# Editing a minibinder against a DUF6314 domain-containing protein

The target was a DUF6314 domain-containing protein from Roseobacteraceae.

Target sequence: MHIRLDQFEGEWQLDRIIEDRRNDAEGRLTGVARFERAGPLELHYAEEGELVYGQQPAMIATRRYIWRGFDGEHADKIAVEFEDGRPFHVIALDRLMPDDNHQCDPDFYHVSYDFTRWPEWEAIWRVVGPSKDYRMISRYTRP

Starting binder: GDEDYKNIVFRKPNGKQKGVAWNLPPDIDLEPGEEYTIEEILEALEESKEKAENPVIKARIQELIDYIEENYGDSEDEYFVYYSDLGPV

In silico complex, binder last:
Amino acid sequence: MHIRLDQFEGEWQLDRIIEDRRNDAEGRLTGVARFERAGPLELHYAEEGELVYGQQPAMIATRRYIWRGFDGEHADKIAVEFEDGRPFHVIALDRLMPDDNHQCDPDFYHVSYDFTRWPEWEAIWRVVGPSKDYRMISRYTRP
Amino acid sequence: GDEDYKNIVFRKPNGKQKGVAWNLPPDIDLEPGEEYTIEEILEALEESKEKAENPVIKARIQELIDYIEENYGDSEDEYFVYYSDLGPV
């Protein structure tokens, strides 16, 4: 089973759970994520959803990234970038449970992906810093 | 992190109106943890948009401006602003 960049294209239902250990709180987002093709090796990721955190009223939350593929010997990789093109992390598609780190001092971010139930998949984040300590699971399903 | 995108969040202190969480670059001239009127928030976002050099970032900031004007334009309330650690940002 080999997942490719183009298999992410289109719309996904997004369900996210946030476990905030710093503040002893939970968050949940329900919404839509969409990968829009911008070129043969480029998808633009956009999500929008309703975020409920603790006892606070809901918030409308949006996020954008670029998912960039490669030709040749790195064709098994996706570079995930912020909207301005700065690097975020890499997804190694040669395995079903890839992981990576993103260091942005003073915070440390770890992400793992689980593609073992494709086309359902999830991203699991662990984030630690002086004022951060949370875990986040984003689950993606087709509508 | 200091150089990554941050969630800019604003919501009413009393919690009755939906808030907004938007991942944007961190160069918005609003002090986290302070309260601002919608006019003050829009002014800061316009300034950030004019300073941005990347047209994609300008368009993203404009989307937030448009959203705020459509959904909060008549509000005279103050909104709590902060940079959020909710999710990878």

Every structure and effect on binding described here came from computation, not experiment.

## Trial 1

With R11Q, A21F and P88N, binding was expected to increase relative to the starting design. On the binder's second strand, Phe21 kept alanine's backbone hydrogen bonds to target Ile60 and Thr62 and extended its packing from target Ala61 to Leu51 and Met59. Covering this hydrophobic patch plausibly helped, though the edit was not isolated. Binder Gln11 only grazed the target, and Asn88 moved a backbone hydrogen bond from target Tyr65 to Tyr134. All three edits were kept.

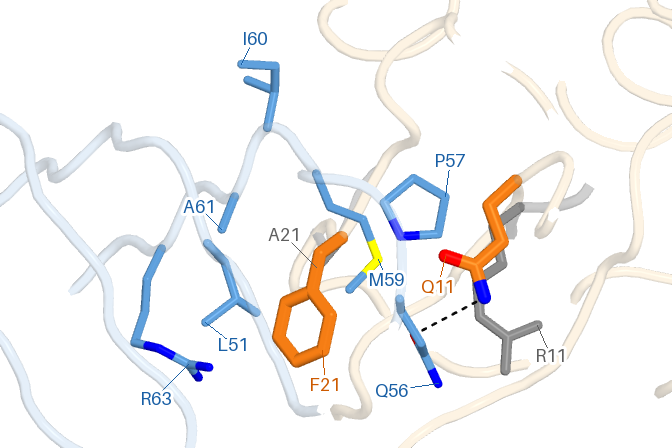
A21F and R11Q near target Leu51, Gln56, Met59 and Ala61, with old side chains gray, new ones orange and target residues blue. The close-ups each come from a single predicted structure, whose polar contacts are dashed; the description keeps to bonds found in a majority of the models.

## Trial 2

When G15W and G87V were introduced into the best design so far, predicted binding declined. The binder's loop residue Trp15 gained packing against target Gln56 and Pro57. In the binder's tail, Val87 met target Ile18 but lost glycine's backbone bond to target Tyr134, while binder Leu86 left target Ile18 and Asp20. A branched side chain may have disturbed the tail's fit. Neither edit was kept.

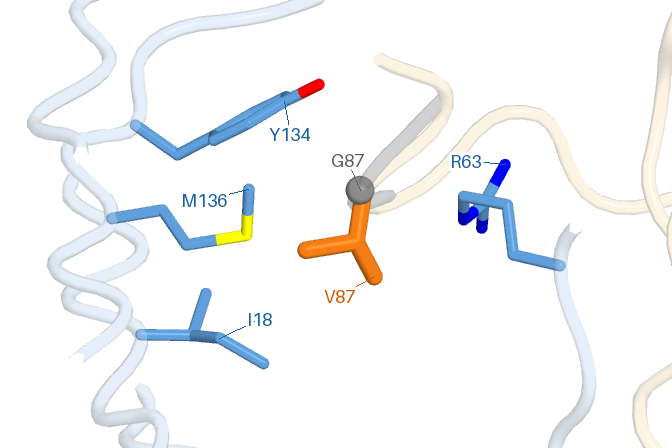
G87V with target Ile18, Arg63, Tyr134 and Met136.

## Trial 3

The binder with Q17E and P26V was predicted to outbind the best design so far. Neither loop position had held a steady contact, and afterwards Glu17 merely brushed target Pro57 and Ala58. Elsewhere, binder Asp2 gained packing against target Phe82 while other contacts disappeared. The contacts did not explain the gain. Both edits were carried forward.

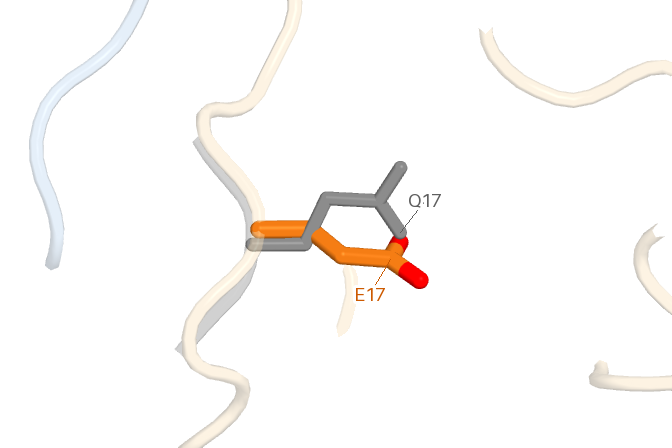
Q17E, with no target residue near enough to draw.

## Trial 4

Judged against the best design so far, V9E, R60K and E63L conferred greatly diminished predicted binding. On the binder's second helix, Arg60 had hydrogen-bonded to target Thr62 and formed a salt bridge with target Glu83, while binder Glu63 paired with target Arg64. Binder Val9 had only skimmed target Met59. Leucine cannot form a salt bridge and lysine offers fewer hydrogen bonds than arginine, so this network may have weakened, but the variant could not be reliably placed. It was dropped.

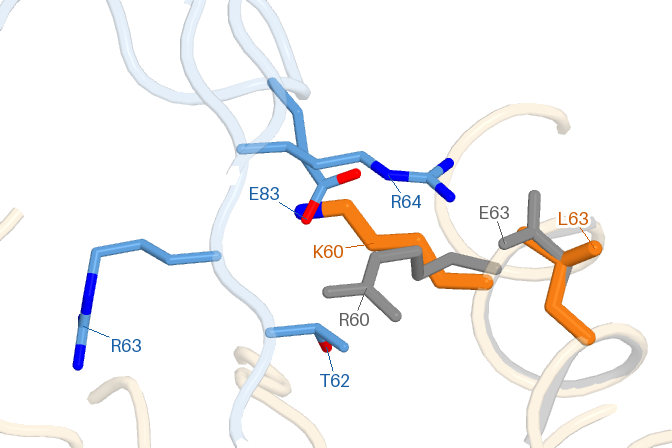
R60K and E63L laid onto the earlier design's pose, beside target Thr62, Arg64 and Glu83.

## Trial 5

Q11A and E63D probably left the modelled binder binding less tightly than the best design so far. Ala11 lost glutamine's light contact with target Gln56 and Met59, and binder Val89 came off target Phe88. Binder Asp63 still paired with target Arg64, although its shorter side chain may have made the geometry less favorable. Both edits were discarded.

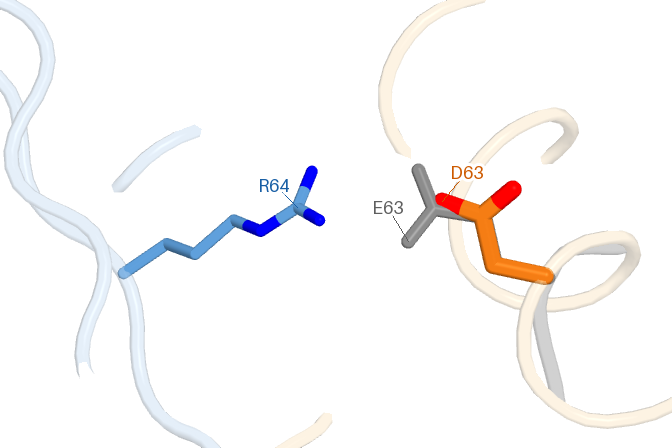
E63D beside target Arg64.

## Trial 6

For the V9A and I28L variant, binding was expected to increase relative to the best design so far. Ala9, on the binder's first strand, gave up a marginal contact with target Met59, and loop position 28 still had no steady contact. Any benefit was probably indirect: binder Asp85 gained a salt bridge to target Lys132 and binder Val89 packed against target Tyr134, although hydrogen bonds to target Arg63 were lost. Both edits were kept.

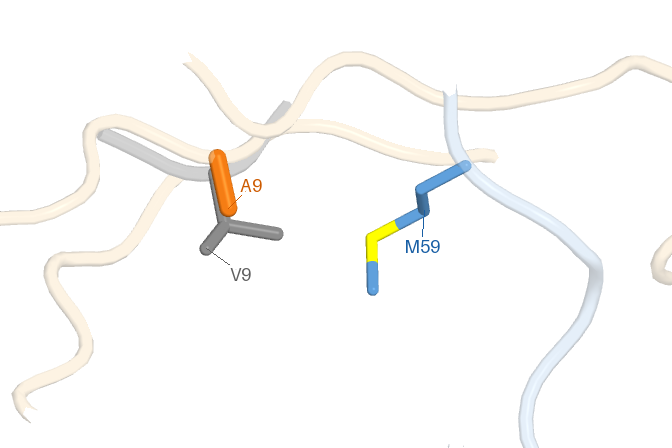
V9A beside target Met59.

## Trial 7

When Y5M, G15A and F21Q entered the best design so far, predicted binding fell sharply. Binder Gln21 preserved the strand pairing but lost target Leu51, and its polar amide probably suited the hydrophobic patch poorly. Binder Met5 traded tyrosine's hydrogen bond to target Glu83 for packing against target Phe88, His102 and Tyr109. Binder position 15 stayed peripheral. None was retained.

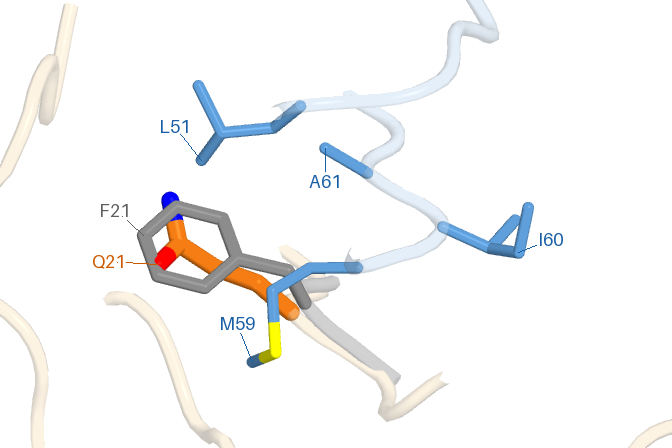
F21Q with target Leu51, Met59, Ile60 and Ala61.

## Trial 8

The binder with D4L and Y67F was predicted to underperform the best design so far. Leu4, in the binder's opening loop, replaced a salt bridge to target Arg86 with a glancing contact. Binder Phe67 rested against target Ile60 as tyrosine had. The missing charge was a plausible cause, and both edits were dropped.

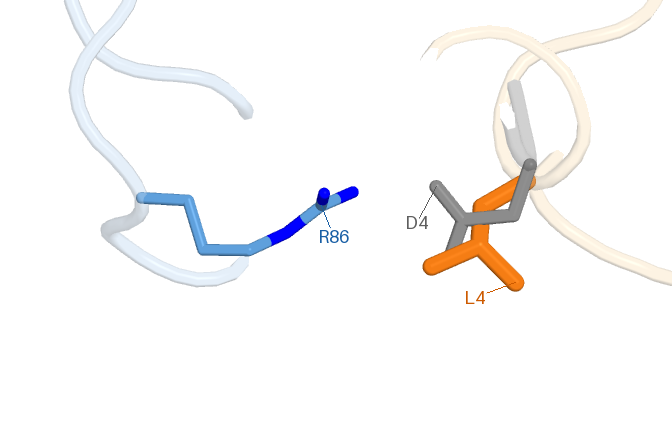
D4L beside target Arg86.

## Trial 9

Judged against the best design so far, D2N and E3R conferred essentially no change in predicted binding. Binder position 2 still packed against target Phe82, and position 3 still grazed target Cys104. Neither acid had formed a salt bridge, which may explain the tolerance. The edits were not adopted.

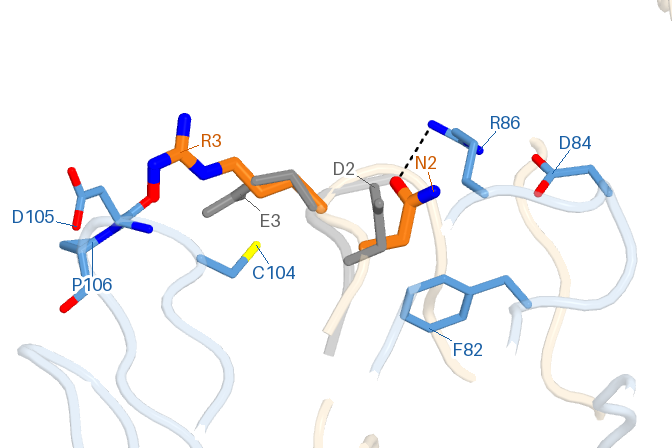
D2N and E3R near target Phe82, Arg86 and Cys104.

## Trial 10

E3M, D4N and G87N left the modelled binder binding far less tightly than the best design so far. Met3 gained packing against target Phe82, His102 and Cys104, and binder Asn87 added a hydrogen bond to target Lys132. However, binder Asn4 lost the salt bridge to target Arg86, and the tail lost contacts with target Ile18 and Tyr65. The losses may have outweighed the gains, and the variant was discarded.

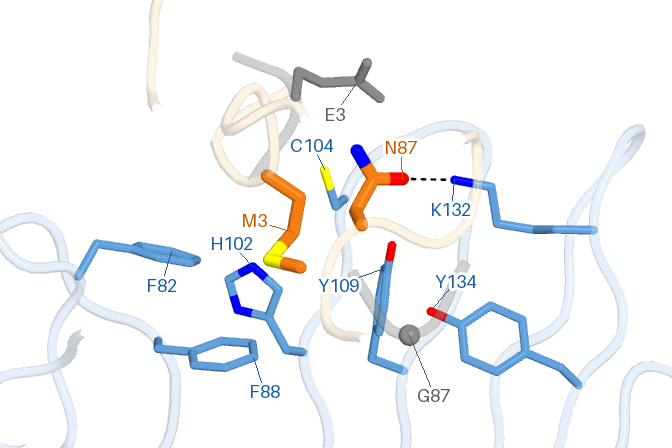
E3M and G87N with target Phe82, His102, Cys104 and Lys132.

## Trial 11

With N23A and L86F, binding was expected to decrease greatly relative to the best design so far. Binder Ala23 kept asparagine's contacts with target Thr62 and Arg63. Binder Phe86 reached target Leu51 instead of Asp20, and binder Val89 slipped off target Tyr134, suggesting that the larger ring displaced the tail. Neither edit was kept.

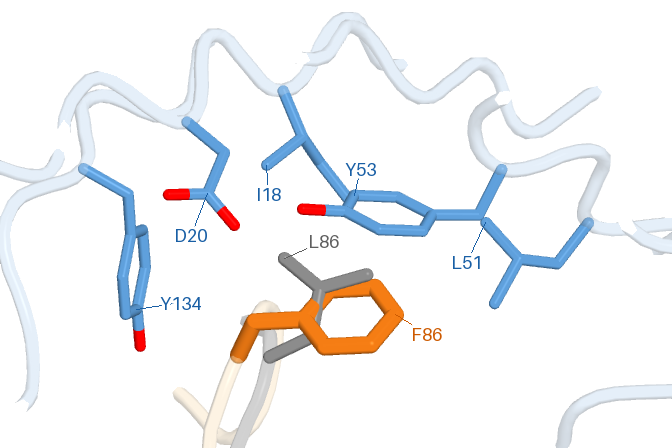
L86F among target Ile18, Asp20, Leu51, Tyr53 and Tyr134.

## Trial 12

When R60Y and E63R were introduced into the best design so far, predicted binding declined steeply. No dependable bound arrangement emerged, so the new contacts were unknown. Tyrosine removed the charge that had paired with target Glu83, and binder Arg63 would probably repel target Arg64, which glutamate had attracted. Both edits were dropped.

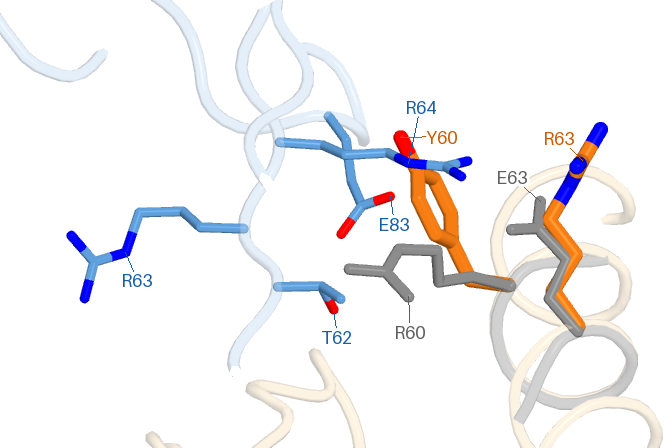
R60Y and E63R laid onto the earlier design's pose, near target Thr62, Arg64 and Glu83.

## Trial 13

The binder with Q11E and V89L was predicted to fall far short of the best design so far. Its terminal valine had packed against target Trp125, Tyr134 and Met136. Leucine lay against target Phe82 and Tyr109 instead, its backbone bond moved from target Tyr65 to Tyr134, and binder Asp85 lost its salt bridge. This rearrangement may have outweighed binder Glu11's firmer contact with target Pro57 and Met59. Neither edit was retained.

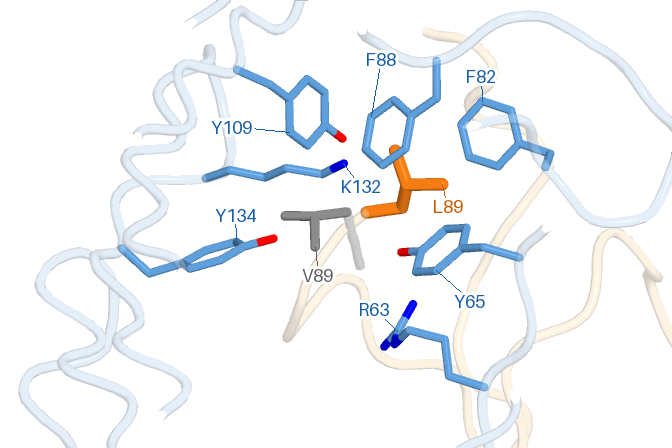
V89L with target Tyr65, Phe82, Tyr109 and Tyr134.

## Trial 14

Judged against the best design so far, K12S, F21Y and R60Q conferred much weaker predicted binding. Binder Gln60 hydrogen-bonded to target Glu83 but lost arginine's salt bridge and its bond to target Thr62. Binder Tyr21 kept phenylalanine's contacts while bringing a hydroxyl to a hydrophobic patch. Either edit could have contributed, whereas binder position 12 still only brushed target Pro57. The variant was dropped.

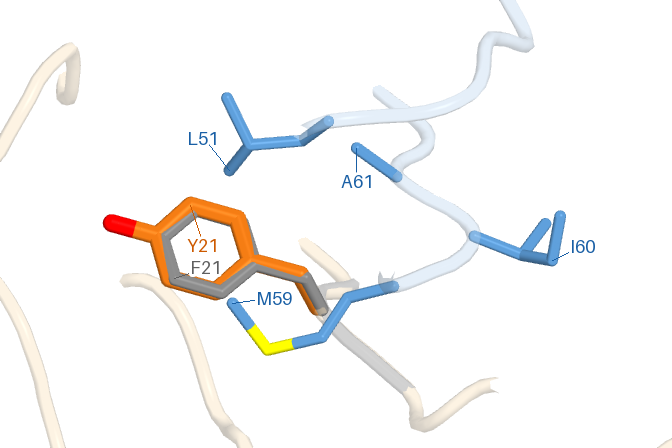
F21Y with target Leu51, Met59, Ile60 and Ala61.

## Trial 15

V20I and N23H probably left the modelled binder binding about as tightly as the best design so far. On its second strand, Ile20 remained marginal, while His23 added packing against target Tyr65 and Phe82. Losses elsewhere, including the salt bridge from binder Asp4 to target Arg86, may have offset this. The edits were not adopted.

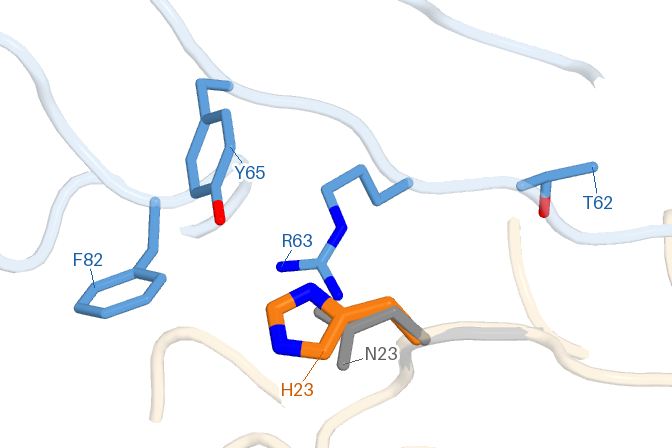
N23H with target Thr62, Arg63, Tyr65 and Phe82.

## Trial 16

For the W22I and G87S variant, binding was expected to decrease relative to the best design so far. Binder Ile22 scarcely reached target Thr62, where tryptophan had packed, and binder Asn23 lost its backbone bond to that residue. Binder Ser87 exchanged a backbone bond to target Arg63 for contact with target Lys132. Both strand and tail may have loosened, and neither edit was kept.

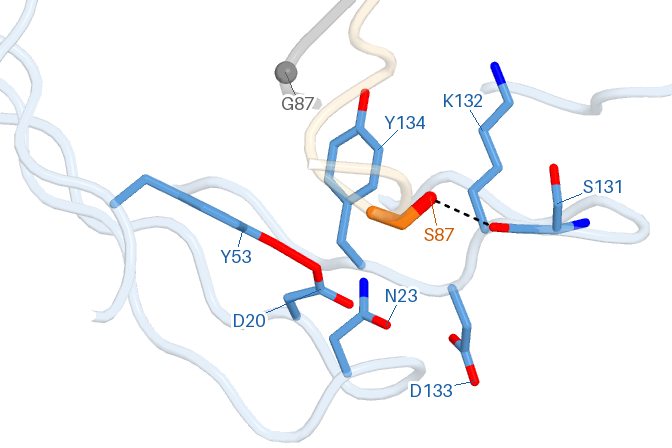
G87S, with the old binder laid onto the new pose, near target Tyr53, Lys132 and Tyr134.

## What this target wants from a binder

The overall best design came from trial 6 and carried V9A, R11Q, Q17E, A21F, P26V, I28L and P88N. Its predicted binding was far better than the starting design's, and its interface was modelled with confidence.

Final binder: GDEDYKNIAFQKPNGKEKGVFWNLPVDLDLEPGEEYTIEEILEALEESKEKAENPVIKARIQELIDYIEENYGDSEDEYFVYYSDLGNV

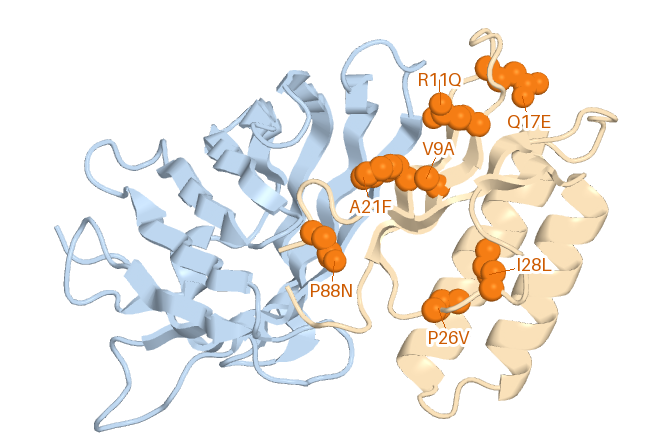
The final complex, with the target pale blue, the binder pale orange and side chains that differ from the start as orange spheres.

Because edits always came in groups, preferences at single positions remained inferences. The predictions favored a binder strand paired through positions 19, 21 and 23 with the backbone of target Ala58, Ile60 and Thr62. On that strand, they favored nonpolar Phe21 over target Leu51 and Met59, with bulky Trp22 next to it.

On the binder's second helix, they favored complementary charges: Arg60 facing target Glu83, and Glu63 facing target Arg64. Every variant that replaced either fared worse. An acid at binder position 4 also appeared useful, though its salt bridge to target Arg86 was lost in trial 15 without a net cost.

In the binder's tail, the predictions favored Asp85 near target Lys132, aliphatic Leu86 against target Ile18 and Tyr53, glycine at 87, and compact Val89 against target Trp125, Tyr134 and Met136. They disfavored variants with larger side chains at 86, 87 or 89, polar groups at 21, or altered helix charges, even when new contacts appeared.